Biochemist: The surface this minibinder covers combines a helix with strands and loops of 2-amino-4-hydroxy-6-hydroxymethyldihydropteridine pyrophosphokinase from Bacteroidales.

The target is: MAEVYVGLGTNLGDKEQNLRDAVQKIEEQIGKVVSLSAFYVTAPWGFASENSFLNAAACVDTDLSPLEVLRETQLIERELGRTKKSVDGVYSDRLIDIDLLLYDDLVLSVTSPSGAALNLPHPLMTERDFVMRPLAEIAPDVVHPVLGRTIKELISSSCRQ

The 82-residue starting binder is: SEEELRRRLIKQIETLYNLIIQLMEEAGVDASAMKKEKEETLDLVRRTKASPAILRAIIAKLRKLAQSDTTPYAEKMARENQ

Co-folded model of the target and the binder:
């Protein structure tokens, strides 16, 4: 069993339902959701609008490998979303984003033979309040394996403008 | 504690071996020598209560291997079995 943290985000449609559908898919396809944060509104210009994000973090206990978890998160995004990413500079909308943040204390950057990129810890997680705030709610004492600081410490030290 | 630290490092070793084996198998590369190395290494580090420094050295080697092209490793193992 591995302890996995994922970030969830949606800015289209019924946002709360999208997050709950994603959690259900995670439980069916990845593993038991042992904790789920509150849903946080991330709004441009400081007020909620149709362009606001709803974000959460979840802790998942899984028997899947890191690569299998990554593949399942991508599969769930496709199953819940109707759009595809393009490599030709045409971007696709997605109903849900599922980001793999942490897999135990593993530090790794690898590309599978099929081209899937596995990067642990997630390289941008500490720069994203919409990841770090929900994560700190459910996992304040988890240590970031590269930075050597807890999630709680990292949020406190990122105080700025 | 040191015992908890060793357990975490050994678990990371096991995870890295399993990932390398998975990457080899998906690339169509024979992973039987790597599976044997995994069993032998995990047995050894558990029996000897290997220090965190030794465990971290193994982890560093496995991370490097996982992040490289595993095809040369399989070819090397095939040569050694002849």
């Amino acid at each position: 069993m591995a302890e996995v943290y994922v970030g969830l985000g949606t800015n289209l449609g019924d946002k709360e339902q999208n997050l709950r559908d994603a959690v259900q898919k995670i439980e069916e396809q990845i593993g038991k959701v042992v904790s789920l944060s509150a849903f946080y509104v991330t709004a441009p210009w400081g007020f909620a609008s149709e362009n606001s994000f709803l974000n959460a973090a979840a802790c998942v206990d899984t028997d899947l490998s890191p690569l299998e978890v990554l593949r399942e998160t991508q599969l769930i995004e496709r199953e819940l979303g109707r759009t595809k990413k393009s490599v030709d500079g045409v971007y696709s909308d997605r109903l849900i984003d599922i980001d793999l943040l942490l897999y135990d204390d593993l530090v790794l950057s690898v590309t599978s033979p099929s081209g899937a990129a596995l990067n642990l810890p997630h390289p941008l997680m500490t720069e994203r309040d919409f990841v770090m705030r929900p994560l700190a709610e459910i996992a304040p004492d988890v240590v970031h394996p590269v930075l050597g600081r807890t999630i709680k410490e990292l949020i406190s030290s990122s105080c700025r403008q | 504690s040191e015992e908890e630290l060793r357990r975490r490092l050994i678990k990371q070793i096991e995870t890295l071996y399993n990932l390398i084996i998975q990457l080899m198998e998906e690339a169509g590369v024979d992973a039987s020598a790597m599976k044997k190395e995994k069993e032998e290494t995990l047995d050894l580090v558990r029996r000897t209560k290997a220090s965190p420094a030794i465990l971290r050295a193994i982890i560093a080697k496995l991370r490097k291997l996982a992040q490289s092209d595993t095809t040369p490793y399989a070819e090397k193992m095939a040569r050694e079995n002849q």

Structural biologist: All structures and binding changes here come from computed predictions, not measurements. Each mutant is built on and compared with the best design so far, the reference.

Biochemist: In binder helix 3, Arg63 lies against target Val107 and hydrogen-bonds to its backbone, while Ala66 grazes target Leu108 and Val110. Does arginine 63 to glutamine with alanine 66 to valine lose or gain affinity?

Structural biologist: It loses predicted affinity. Gln63 keeps the bond but not the packing, Val66 meets Val110, and binder Gln67 loses its hydrogen bond to target Ser109.

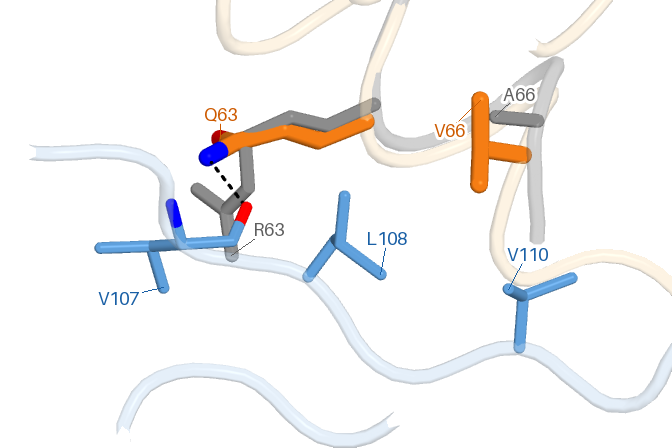
Arginine 63 to glutamine and alanine 66 to valine, old side chains gray and new orange, with target Val107, Leu108 and Val110 blue. The close-ups each come from a single predicted structure, whose polar contacts are dashed; the text counts only contacts that most of the models share.

Biochemist: Is alanine 66 to valine alone harmful or helpful?

Structural biologist: Harmful, the prediction says. Valine again meets target Val110, but binder Gln67 stops packing against target Ser109. The branched side chain may crowd its neighbor.

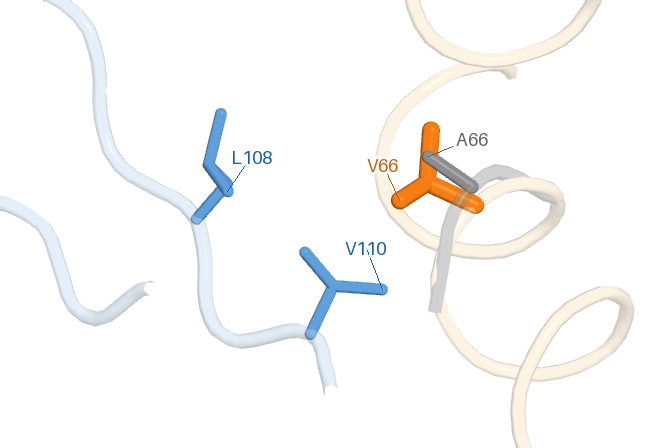
Alanine 66 to valine beside target Leu108 and Val110.

Biochemist: Binder Gln67 rests on target Leu108 and Ser109, bonding to backbone as Arg63 does. Might arginine 63 to aspartate with glutamine 67 to threonine bind more poorly?

Structural biologist: Yes, far poorer binding is expected, with no reliable placement. Both replacements may be too short to reach that backbone.

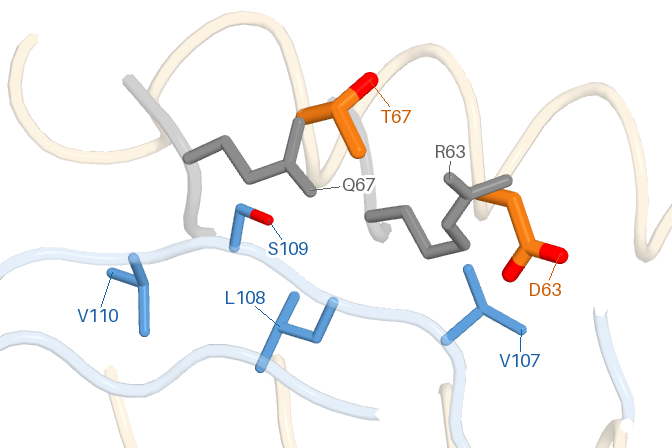
Arginine 63 to aspartate and glutamine 67 to threonine, overlaid on the earlier pose beside target Val107 through Val110.

Biochemist: Thr70, in binder helix 3, has no steady partner. Is threonine 70 to phenylalanine worth synthesizing for tighter binding?

Structural biologist: Probably not; predicted binding looks unchanged. The ring finds no lasting contact, and binder Gln67 loses its packing against target Leu108 and Ser109.

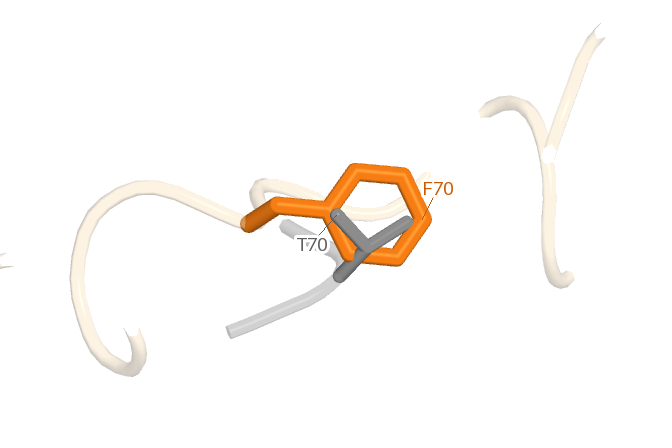
Threonine 70 to phenylalanine, with no target residue close enough to draw.

Biochemist: Glu26, in binder helix 1, forms a salt bridge with target Arg71. Should glutamate 26 to aspartate keep, gain or lose binding?

Structural biologist: It is expected to lose a great deal. Asp26 keeps the bridge and adds contact with target Pro113, so the contacts don't explain this. Perhaps the shorter reach strains the fit.

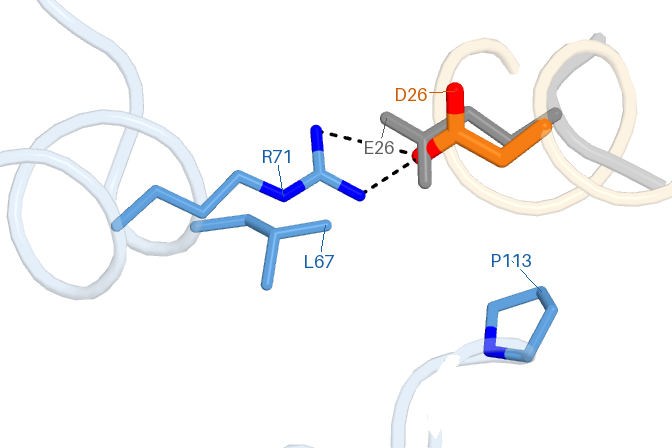
Glutamate 26 to aspartate with target Leu67, Arg71 and Pro113.

Biochemist: Binder Ala57, also in helix 3, lacks a steady contact. Does alanine 57 to lysine with threonine 70 to phenylalanine undermine the reference?

Structural biologist: No, it is predicted to keep pace. Neither replacement engages the target, and binder Gln67 loses the same packing as with Phe70 alone.

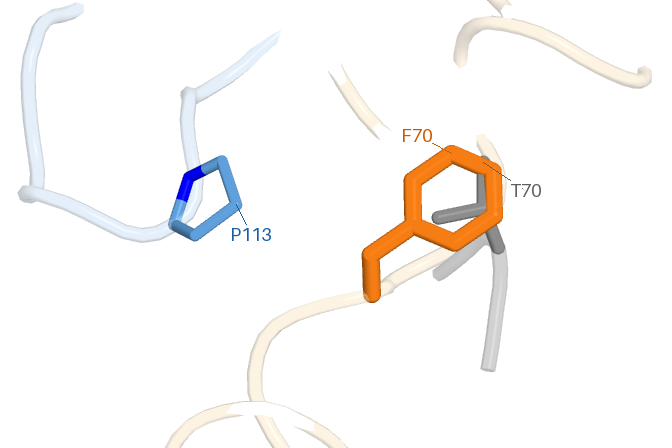
Threonine 70 to phenylalanine near target Pro113, with the old binder overlaid on the new pose.

Biochemist: Gln22, in binder helix 1, hydrogen-bonds to target Ser65 and leans on target Leu67. Does glutamine 22 to tyrosine lose or gain affinity?

Structural biologist: Predicted affinity falls sharply. Tyrosine touches Leu67 and both packs against and hydrogen-bonds to target Arg71, but the Ser65 bond disappears. A slimmer amide probably suits this polar spot better.

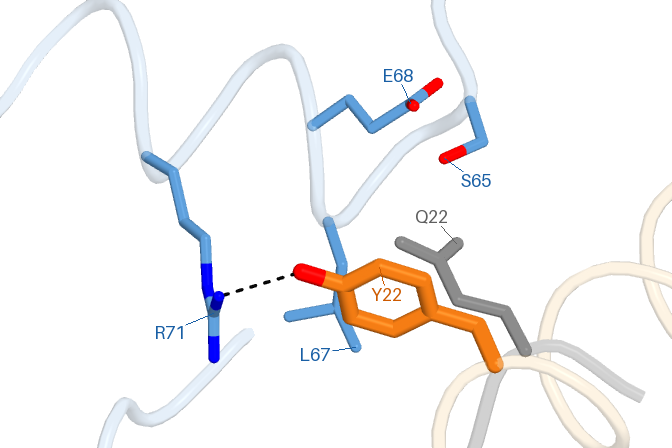
Glutamine 22 to tyrosine among target Ser65, Leu67, Glu68 and Arg71.

Biochemist: Lys11, in binder helix 1, pairs with target Asp104 and hydrogen-bonds to the backbone of target Met1. Is lysine 11 to serine harmful or helpful?

Structural biologist: Harmful, as modelled. Both contacts vanish, presumably because serine has neither the reach nor the charge.

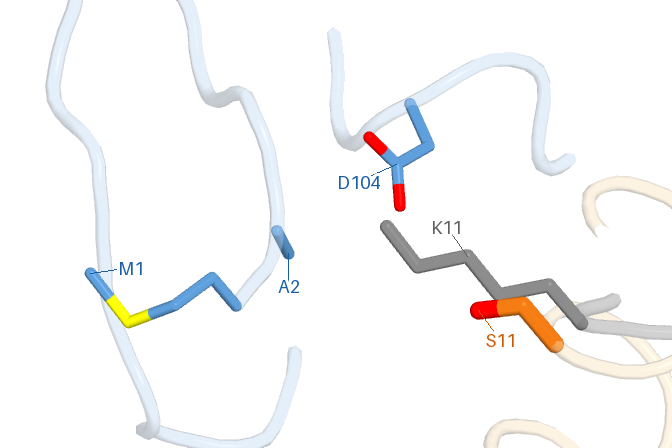
Lysine 11 to serine with target Met1, Ala2 and Asp104.

Biochemist: Neither Asp69 nor Thr70 in binder helix 3 holds the target. Might aspartate 69 to glutamate with threonine 70 to phenylalanine bind more poorly?

Structural biologist: No, it is predicted to bind better and becomes the reference. Phe70 now lies against target Val110 and Pro113, with a backbone-to-backbone hydrogen bond to target Thr111. Glu69 makes no steady contact, but since Phe70 alone is neutral, it may help seat the ring on that hydrophobic patch.

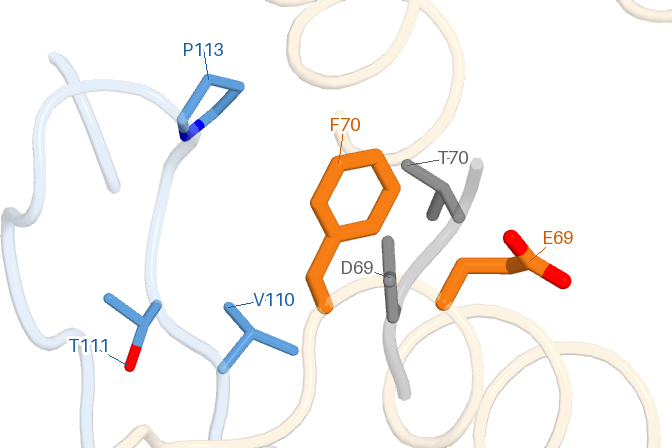
Aspartate 69 to glutamate and threonine 70 to phenylalanine near target Val110, Thr111 and Pro113, with the old binder overlaid on the new pose.

Biochemist: Val29 sits in a binder loop without a stable target contact. Is valine 29 to lysine worth making?

Structural biologist: Likely so: predicted binding improves, and it carries forward. Lys29 has no steady partner either, but binder Thr71 and Tyr73 gain backbone hydrogen bonds to target Thr111, suggesting an indirect effect.

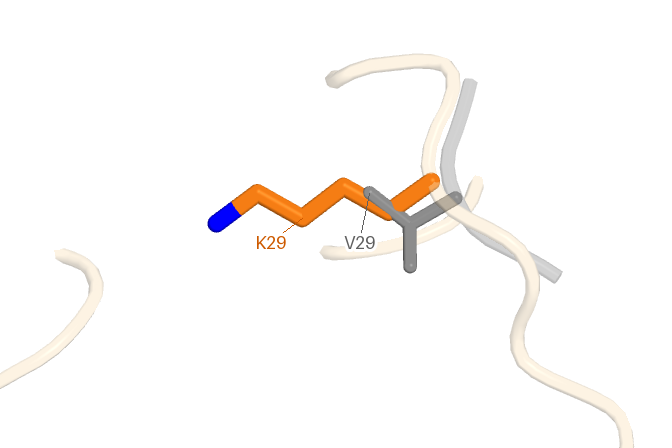
Valine 29 to lysine, with no target residue near enough to show.

Biochemist: In binder helix 1, Gln12 bonds to target Asp105 and touches target Leu106; Glu26 now meets target Pro113 as well as Arg71. Should glutamine 12 to isoleucine with glutamate 26 to aspartate keep, gain or lose binding?

Structural biologist: A large loss is expected, and the pose becomes uncertain. Asp26 is damaging alone in the starting design, so isoleucine's share is unclear.

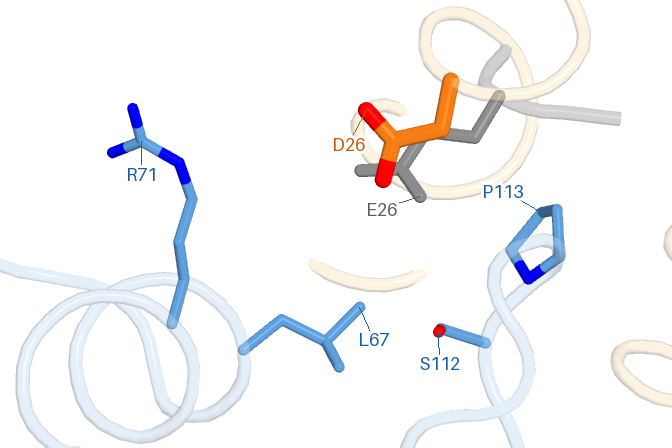
Glutamate 26 to aspartate near target Leu67, Arg71, Ser112 and Pro113.

Biochemist: In the same helix, Lys11 holds target Met1 and Asp104, and Leu16 nestles against target Leu106 and Leu108. Does lysine 11 to leucine with leucine 16 to lysine undermine the reference?

Structural biologist: Yes, severely in the prediction, leaving no trustworthy pose. Removing a salt bridge and pushing a charge against leucines could both contribute.

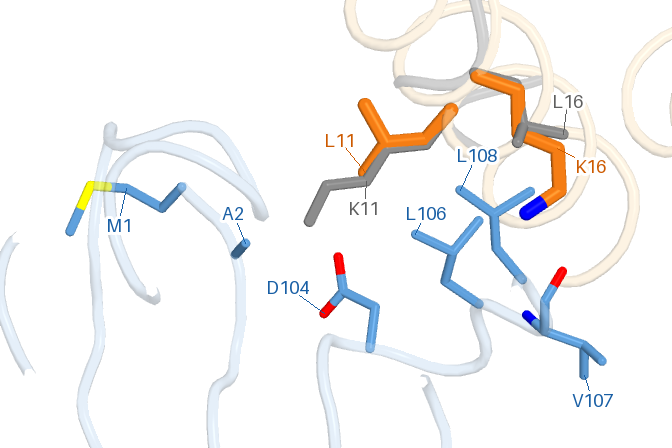
Lysine 11 to leucine and leucine 16 to lysine, overlaid on the earlier pose near target Met1, Asp104, Leu106 and Leu108.

Biochemist: In binder helix 3, Pro72 touches target Ser109, and Tyr73 has its backbone bond to target Thr111. Does proline 72 to alanine with tyrosine 73 to tryptophan lose or gain affinity?

Structural biologist: It gains predicted affinity and becomes the reference. Ala72 has no lasting contact, Trp73 rests on target Leu67, and binder Phe70 reaches target Ala116, though helix 1 gives up some packing against target Leu106 and Leu108. The larger ring may cover more hydrophobic surface, but neither replacement can be credited separately.

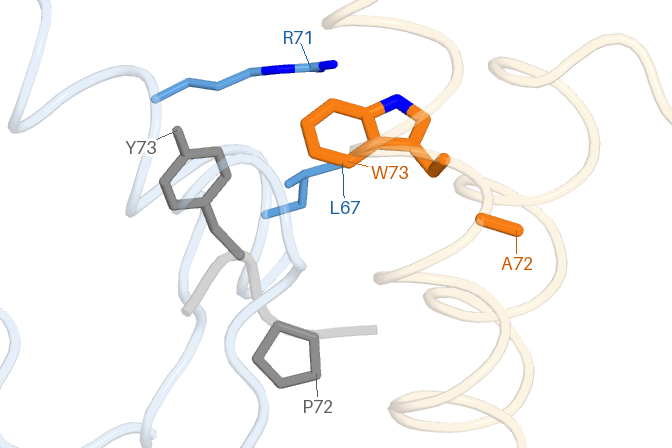
Proline 72 to alanine and tyrosine 73 to tryptophan near target Leu67 and Arg71, with the old binder overlaid on the new pose.

Biochemist: Leu23, in binder helix 1, only brushes target Leu67. Is leucine 23 to glutamate harmful or helpful?

Structural biologist: Very harmful, by prediction. Glu23 also just brushes Leu67. Despite gains elsewhere, binder Gln67 loses packing, and binder Glu75 loses a hydrogen bond to target Ser112. A charge here may disturb how the helices sit.

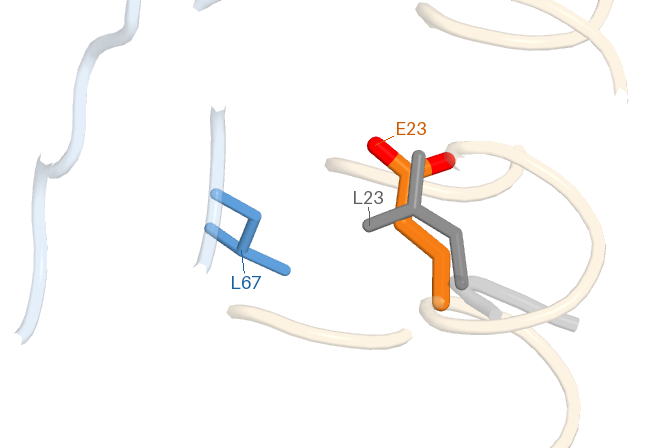
Leucine 23 to glutamate beside target Leu67.

Biochemist: Binder Gln67 now spans target Leu108 through Val110, bonding to the Ser109 backbone. Might glutamine 67 to isoleucine bind more poorly?

Structural biologist: No, similar binding is expected, and the reference stays. Isoleucine loses Ser109 but keeps Leu108 and Val110, where hydrophobic packing may offset the missing bond.

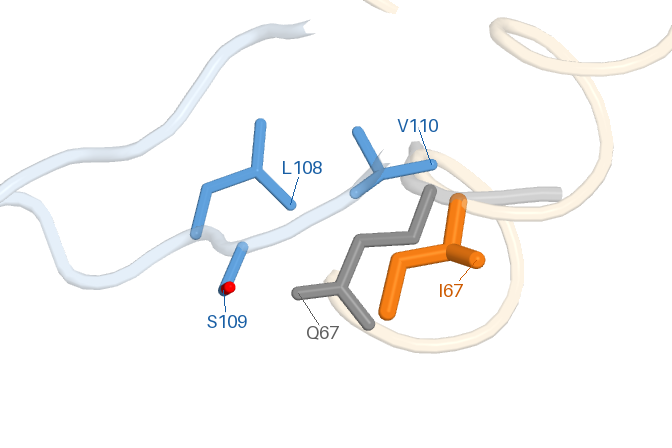
Glutamine 67 to isoleucine against target Leu108, Ser109 and Val110.

Biochemist: Binder Gln22 now bonds to target Ser65 and Glu68, and binder Glu26 still pairs with target Arg71. Is glutamine 22 to lysine with glutamate 26 to proline worth synthesizing?

Structural biologist: No, predicted binding is far worse. Lys22 forms a salt bridge with Glu68, but the Ser65 and Arg71 contacts go, and proline may also distort the helix.

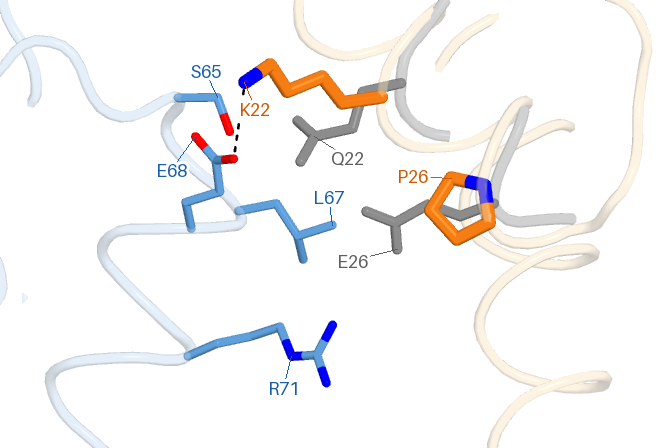
Glutamine 22 to lysine and glutamate 26 to proline with target Ser65, Leu67, Glu68 and Arg71.

Biochemist: Which design is best overall?

Structural biologist: The one carrying valine 29 to lysine, aspartate 69 to glutamate, threonine 70 to phenylalanine, proline 72 to alanine and tyrosine 73 to tryptophan. It is predicted to bind far better than the start, with a confidently modelled interface.

Its sequence is: SEEELRRRLIKQIETLYNLIIQLMEEAGKDASAMKKEKEETLDLVRRTKASPAILRAIIAKLRKLAQSEFTAWAEKMARENQ

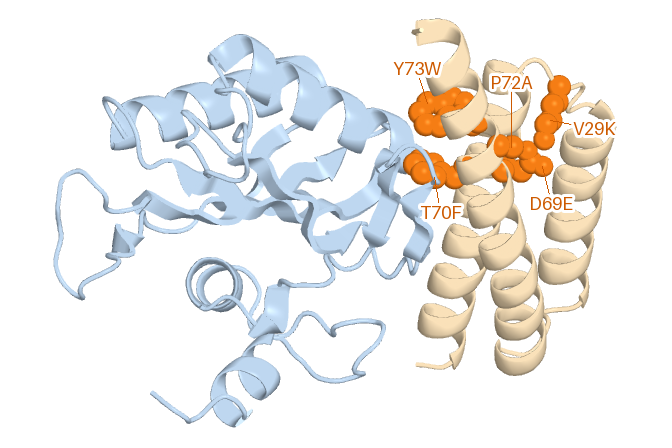
The final complex, target pale blue and binder pale orange, with side chains that differ from the start as orange spheres.

Biochemist: What does this target want from a binder?

Structural biologist: On binder helix 1, the predictions favor long polar side chains: Lys11 for target Asp104 and Met1, Gln22 for target Ser65 and Glu68, and Glu26 for target Arg71. Between them, they favor leucine at 23 and probably at 16.

On helix 3, they favor Arg63 reaching target Val107, a small residue at 66, and glutamine or isoleucine at 67. Phe70, accompanied by Glu69, covers target Val110 and Ala116 through Leu118. Trp73, alongside Ala72, covers target Leu67, while Glu75 bonds to target Ser112 and Ser114. Lys29 in the binder loop seems to help indirectly.

They disfavor shortening positions 11 or 26, shortening 63 and 67 together, tyrosine at 22, valine at 66, and charges in place of those binder leucines.